# Mutating a minibinder against PyrR

The surface this binder covers on PyrR, a bifunctional pyr operon transcriptional regulator and uracil phosphoribosyltransferase from Gammaproteobacteria, has a mixed character. Helices supply aromatic and acidic side chains, while a neighboring strand and its loops offer exposed backbone and nonpolar patches. The binder has 77 residues. All the structures and binding effects described here are computed rather than measured, however plausible they look.

Target sequence: MSNALPDIEPLLETLATEVAAMIDAEGSERCALVGIHQGGAWLARALQQRLALSAEPGTLDIAFYRDDLALGGMQADVRPTRMPINIDGQVIILVDDILYTGRTIRAALNEIFDYGRPAGVRLAVLLERPGRDLPIQADIAAHHIDLPPRQRVKLRGPDPLHLVIEEARS

Starting binder: DARRLFRRARRVLRRIRKLGVKAWKENPGATGEKSVVGYVGDRLEVDMPPFTDEADRAEYERLVAEFADLLARLRAQ

A model of the two together, with the target as the first chain:
């Protein structure tokens, strides 16, 4: 368990190596990267570039699928969702920056299935913290980080990508 | 209230998506990405799926206009 902020580059290397292995195992024609806005979308782009993948990653904006709608934290500032044309029968490699409660992933899964019926969804995250509210786990996590309750980690970017620690909002 | 407006926007968005998916499946040779109305900065971006059914195109355009209105109303909250 680490409380120090790691450098982003080794984490990106780990994430890219593990995602490459997954793509190789599943078959590149069967896989599509999809990043959750914003941090996951930045990471999916970075992965696409590092791995020299020809296909543009998809992106998801989960704003309308959150389970805390209208609790004062949601603005109507949504980003475009971009999904691969044919997700039926494909393996979606869903990319996010930080896995915490699992609620963001639950929302993303709901949205993905509006677009079709993938053969599977794999989850790849840069960071994983303890504190799940749901039975959701990552297939790939580059690093595990445990922070005091009043802190959270954020990915800033896209140029450059870097991690910061912030005080949690009430 | 804002919650009702938000749920309406979500329902409209889902209908937009279903029509878009239908259009892409009916035109498998077309290239592009499935997309929905969203903001990039202050600019609302809208993709047009490769509709061959004019009724579906008309309904899609109507729903996009409704969604844009709902988003504008939500942003005014």
């Amino acid at each position: 368990m680490s409380n120090a902020l790691p450098d982003i580059e080794p984490l990106l290397e780990t994430l890219a190596t593990e995602v490459a292995a997954m793509i190789d195992a599943e078959g590149s024609e069967r896989c599509a990267l999809v990043g959750i806005h914003q941090g996951g979308a930045w990471l999916a782009r970075a992965l696409q570039q590092r791995l020299a993948l020809s296909a543009e990653p998809g992106t998801l904006d989960i704003a309308f699928y959150r389970d805390d709608l209208a609790l004062g934290g949601m603005q109507a500032d949504v980003r475009p969702t971009r999904m691969p044309i044919n997700i039926d029968g494909q393996v979606i490699i869903l990319v996010d920056d930080i896995l915490y409660t699992g609620r963001t992933i639950r929302a993303a899964l709901n949205e993905i299935f509006d677009y079709g019926r993938p053969a599977g969804v794999r989850l790849a995250v840069l960071l994983e913290r303890p504190g799940r509210d749901l039975p959701i786990q990552a297939d790939i996590a580059a690093h595990h980080i445990d922070l005091p309750p009043r802190q959270r980690v954020k990915l800033r970017g896209p140029d450059p990508l870097h991690l910061v620690i912030e005080e949690a909002r009430s | 209230d804002a919650r009702r407006l938000f749920r309406r926007a979500r329902r409209v968005l889902r209908r937009i998506r279903k029509l878009g998916v239908k259009a892409w499946k009916e035109n498998p040779g077309a290239t592009g990405e499935k997309s929905v109305v969203g903001y990039v900065g202050d600019r609302l971006e809208v993709d047009m799926p490769p509709f061959t059914d004019e009724a579906d195109r008309a309904e899609y355009e109507r729903l996009v206009a409704e969604f844009a209105d709902l988003l504008a109303r939500l942003r005014a909250q």

At the outset, the binder's F6, A9, R10 and L13 in helix 1, along with F67, L71 and L74 in helix 2, surround the target's F64. The binder's R14, R17 and K25 pair with the target's D114, E111 and D88, respectively. Its first strand and the preceding loop run along the target from V78 to I85.

Each candidate carries one mutation and is compared with the template, meaning the best design up to that point.

## G32->E

When G32->E is introduced into the template, predicted binding to the target holds about steady. The binder's G32 lies in the loop before strand 1 and only grazes the target's I85. Glutamate adds length and negative charge but makes the same faint contact, while the binder's K34 loses its packing and hydrogen bond with I85. The new side chain seems to find nothing useful to do, and the template keeps its glycine.

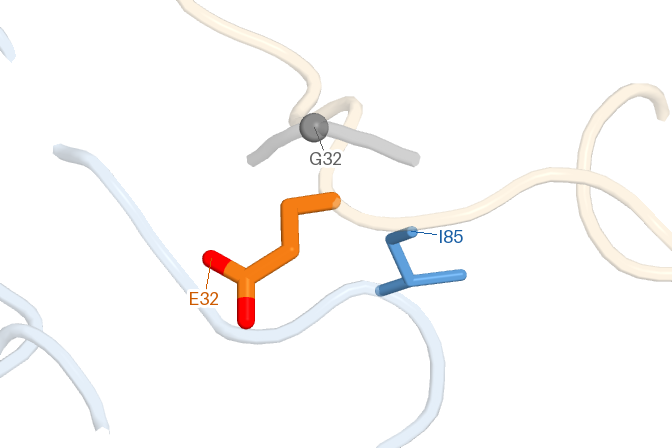
G32->E beside the target's I85, with the old residue in gray, the new side chain in orange and the target in blue. These views use one predicted model apiece and draw its polar contacts as dashes; the text counts only contacts that most of the models share.

## L71->I

For L71->I, the affinity prediction is an improvement over the template. This helix 2 position packs against the target's F64 both before and after. Isoleucine is just as nonpolar as leucine but branches closer to the backbone, which may fit the space beside the ring better. Elsewhere, the binder's R75 gains a hydrogen bond to the backbone of the target's A76, and its K34 stops packing on the target's Y115. This candidate becomes the template.

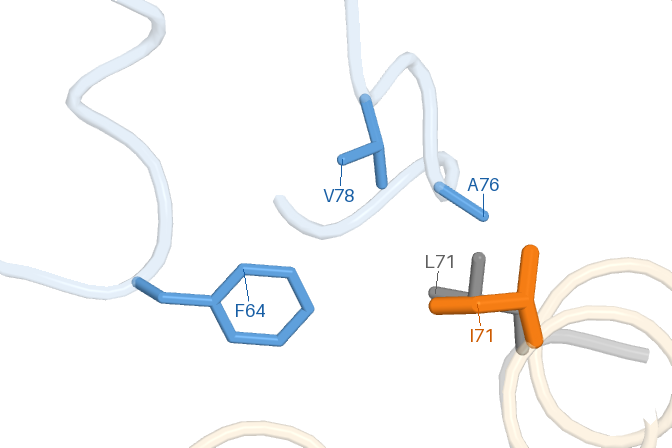
L71->I with the target's F64, A76 and V78.

## G32->E with I71 in place

Once G32->E is added to this template, the binder is expected to hold the target more loosely. Here the glycine has no consistent target contact, and glutamate only brushes the target's I85. The binder's R17 even gains a salt bridge to the target's D114, so the contacts do not explain the decline. The mutation is dropped.

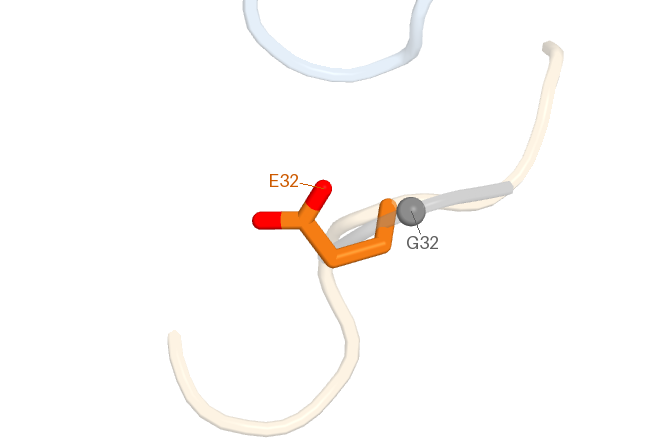
G32->E, with no target residue near enough to be drawn.

## G38->T

With G38->T in the template, modelled binding declines. The binder's G38, in strand 1, lightly touches the target's V78, R79 and P80. Threonine packs on P80, but the binder's neighboring Y39 loses its backbone hydrogen bond to V78. The salt bridge from the binder's E45 to the target's R82 goes too, as does the R75 bond to the target's A76. A side chain here may disturb how the strand lies against the target, and glycine stays.

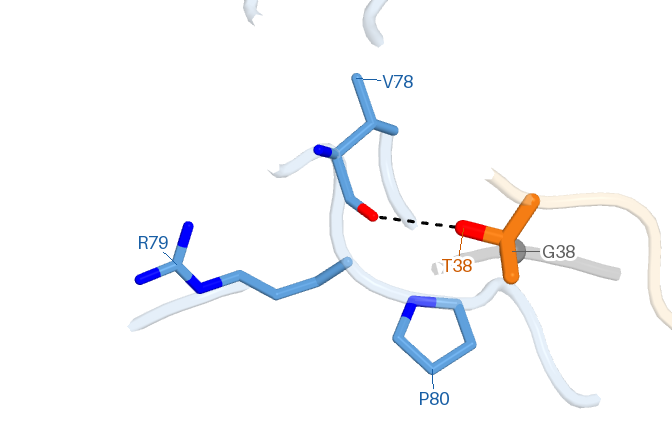
G38->T with the target's V78, R79 and P80.

## K34->I

Predicted affinity for K34->I falls below the template's. In the binder's loop, K34 hydrogen bonds to the backbone of the target's E56 and packs along G58, R82 and M83. Isoleucine instead packs on the target's I85 and Y115 and makes a backbone hydrogen bond with M83. These look like reasonable contacts, but a short nonpolar side chain cannot replace lysine's reach to E56, and the binder's R75 again loses the target's A76. The trade appears unfavorable, so lysine remains.

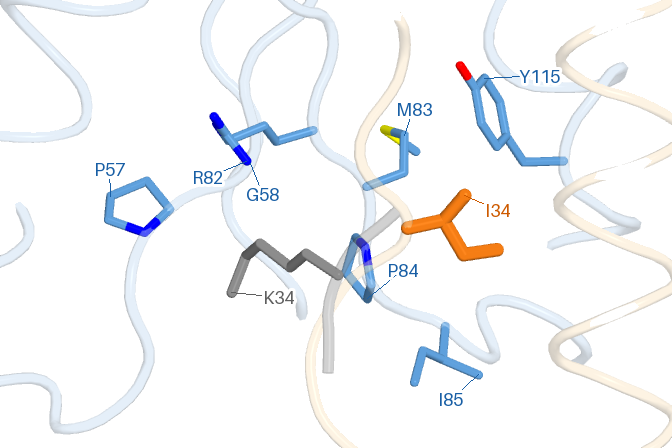
K34->I among the target's P57, G58, R82, M83, P84, I85 and Y115.

## F67->Q

After F67->Q, the binder is predicted to grip the target less tightly. The binder's F67, in helix 2, packs against the target's F64, whereas glutamine scarcely reaches it. Swapping an aromatic ring for a polar amide probably leaves F64 less well buried. Meanwhile, the salt bridge to the target's D114 passes from the binder's R14 to R17. The template keeps F67.

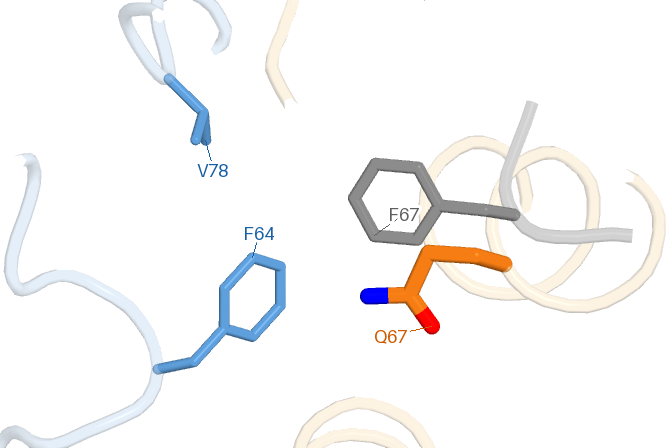
F67->Q with the target's F64 and V78.

## G38->A

When G38->A enters the template, computed binding drops sharply. Alanine keeps none of glycine's light contacts with the target's V78, R79 and P80. The binder's E45 loses its salt bridge to the target's R82, as it does with threonine, and its R17 loses a hydrogen bond to the target's Y65. Since the smaller replacement fares worse, bulk alone cannot be the explanation. The strand may depend on glycine's close approach or backbone freedom, and G38 is retained.

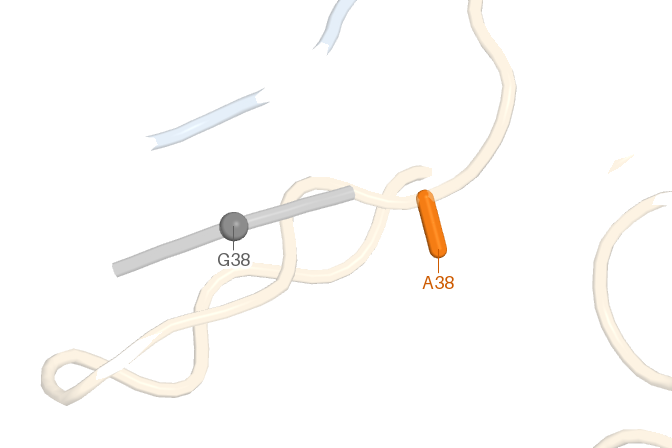
G38->A, with the old binder laid onto the new pose and no target residue close enough to be drawn.

## S35->A

The affinity forecast for S35->A is a steep decline from the template. The binder's S35, in strand 1, makes a backbone-to-backbone hydrogen bond with the target's M83. Alanine loses that bond and only skims the target's T81 and R82. It has the same backbone groups as serine, so the side chain presumably helps to position the strand. The candidate is set aside.

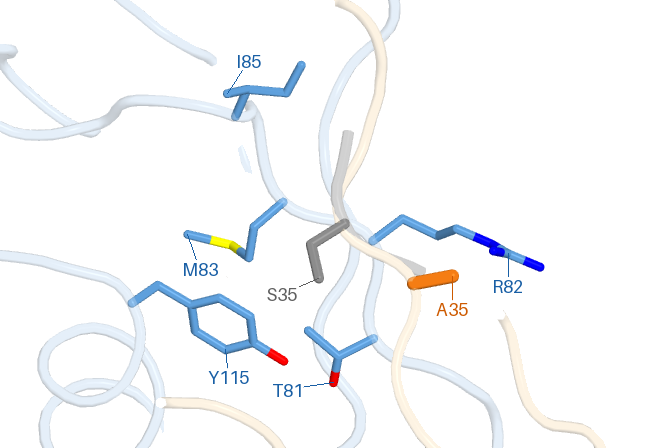
S35->A with the target's T81, R82, M83, I85 and Y115.

## F6->R

Once it carries F6->R, the binder is expected to bind far more weakly. The binder's F6, in helix 1, packs on the target's A63, F64 and M74. Arginine packs on the target's F64 and L71 and hydrogen bonds to the backbone of A63 and R66, while the binder's R75 loses its bond to the target's A76. The new hydrogen bonds apparently cannot make up for putting a charge where a ring covered nonpolar surface. Phenylalanine stays.

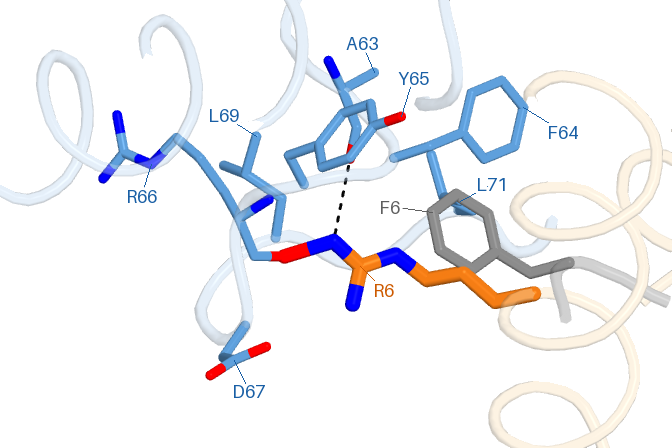
F6->R with the target's A63, F64, Y65, R66, D67, L69 and L71.

## S35->R

Introducing S35->R improves predicted binding. Arginine preserves the strand's backbone hydrogen bond with the target's M83 and adds packing on M83, I85 and Y115. The binder's R14 also settles against the target's Y65. Arginine forms no salt bridge here, so its value probably lies in a long side chain that covers nonpolar surface while keeping the backbone pairing that alanine loses. This candidate is the new template.

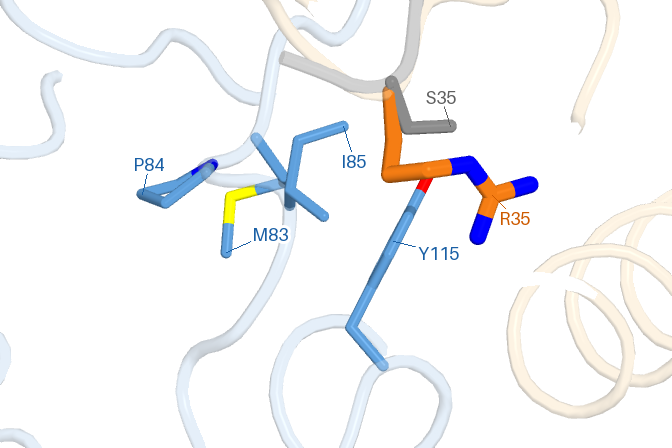
S35->R with the target's M83, P84, I85 and Y115.

## E33->F

For E33->F, modelled affinity lands far below the template's. The binder's E33 is a loop residue in only faint contact with the target's I85. Phenylalanine packs broadly, on the target's E56, P57, G58, R82, M83 and P84. Much of that surface is where the binder's K34 sat, and K34 loses its E56 hydrogen bond and R82 packing. The loop gains backbone bonds to the target's M83 and I85, but the ring seems to displace a more useful arrangement. E33 is kept.

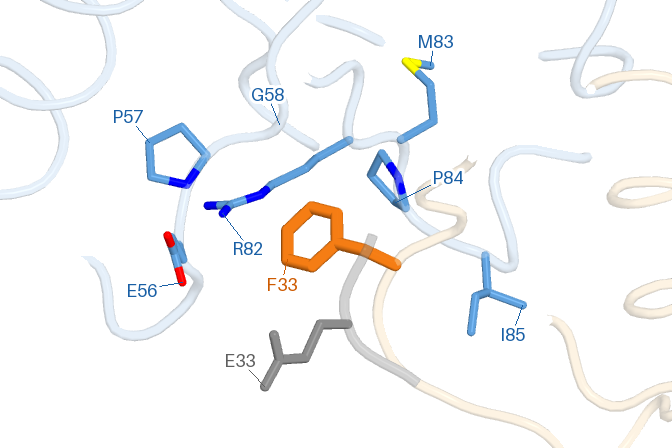
E33->F, with the old binder laid onto the new pose, beside the target's E56, P57, G58, R82, M83, P84 and I85.

## L13->E

With L13->E, the binder's predicted hold on the target is much looser. The binder's L13, in helix 1, packs on the target's F64. Glutamate still does, but it brings a negative charge close to the target's E111. The binder's R17 also loses its hydrogen bond to the target's Y115, and R14 its packing on Y65. Charge repulsion and the cost of partly burying an acid are likely causes, and leucine remains.

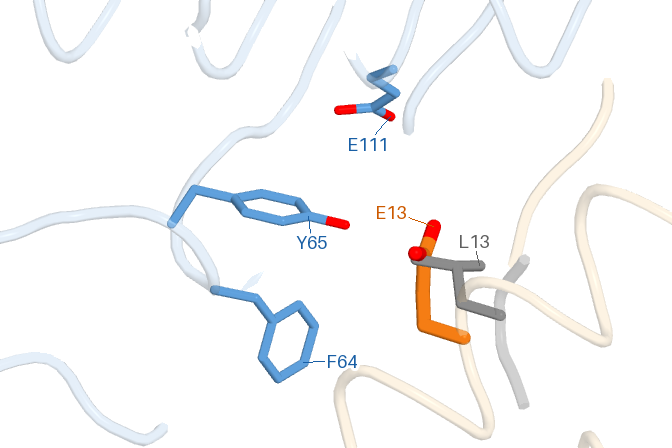
L13->E with the target's F64, Y65 and E111.

## G32->E with I71 and R35 in place

When G32->E is made in this template, predicted binding declines steeply. Glutamate now packs on the target's I85, which glycine only grazes. The binder's R35 gives up its backbone bond and packing with the target's M83, and hydrogen bonds to the backbone of P84 and I85 instead. That shift may account for the loss. The same mutation has ranged from neutral to very costly, suggesting that its effect depends on the surrounding residues. Glycine stays.

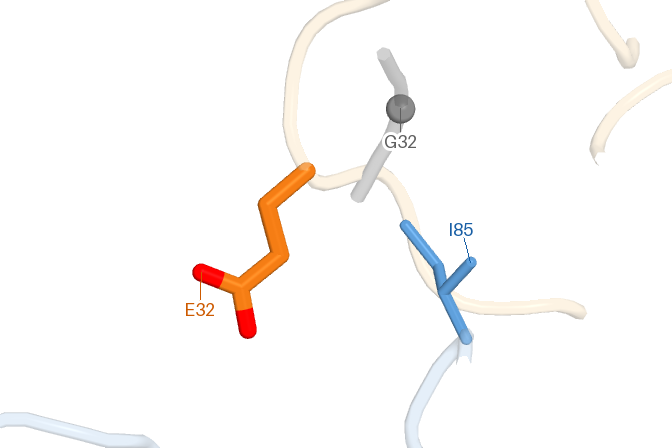
G32->E next to the target's I85.

## Y39->L

The computed affinity of Y39->L shows a large drop from the template. The binder's Y39, in strand 1, packs on the target's V78 and shares a backbone hydrogen bond with it. Leucine makes no lasting target contact, and farther back the binder's K34 loses the target's E56 and R82. Nonpolar character alone seems insufficient, and the ring may help seat the whole strand. Tyrosine is retained.

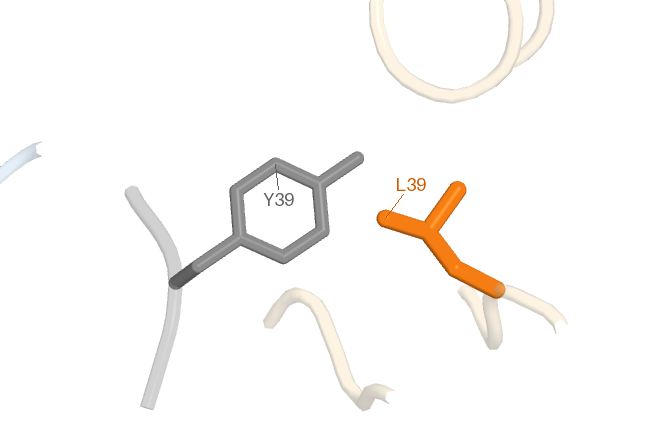
Y39->L, with the old binder laid onto the new pose and no target residue within drawing range.

## R3->M

Once R3->M is in place, the binder is predicted to bind the target more tightly. Near the start of helix 1, the binder's R3 packs on the target's L71, while methionine packs on the target's L69 instead. A flexible, uncharged side chain plausibly suits this leucine-bearing patch better. The binder's R35 stops packing on the target's M83 but keeps its backbone bond there. The mutation is carried forward.

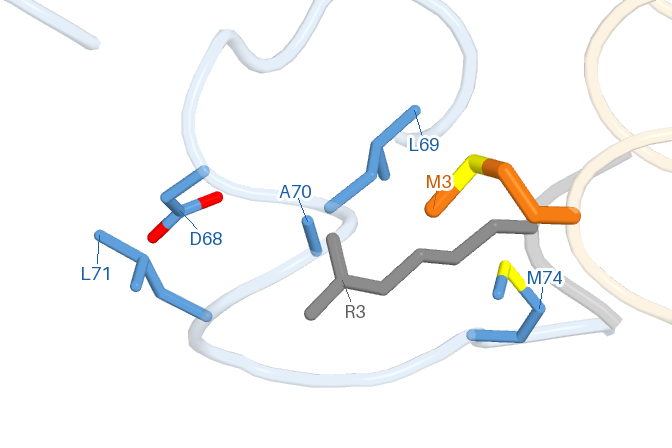
R3->M with the target's D68, L69, A70, L71 and M74.

## The resulting design

The best design combines L71->I, S35->R and R3->M. It is predicted to bind far better than the starting binder, and its interface is modelled with confidence.

Final binder: DAMRLFRRARRVLRRIRKLGVKAWKENPGATGEKRVVGYVGDRLEVDMPPFTDEADRAEYERLVAEFADLIARLRAQ

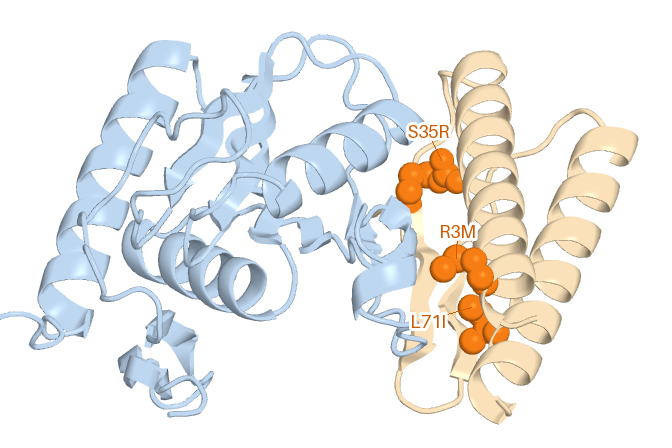
The final complex, with the target in pale blue, the binder in pale orange and the side chains that differ from the start as orange spheres.

## What PyrR wants from a binder

The predictions favor a nonpolar enclosure for the target's F64, with aromatic rings at binder positions 6 and 67, leucine at 13 and isoleucine at 71. Methionine at 3 extends that coverage over the target's L69. Charged or polar replacements at 6, 13 and 67 are disfavored, including an acid near the target's E111.

Along the target's V78 to I85 stretch, the models favor keeping the backbone paired. That calls for glycine at binder position 38, tyrosine at 39 and a long arginine at 35 lying over the target's I85 and Y115. In the preceding loop, they prefer lysine at 34 reaching the target's E56, with no glutamate at 32 or bulky ring at 33.

The final model also pairs the binder's R14 and R17 with the target's E111 and D114 patch, K25 with D88, and E45 with R82, although no candidate tests those binder positions directly. Overall, the predictions favor extra packing that leaves the existing backbone bonds and neighboring side chains in place.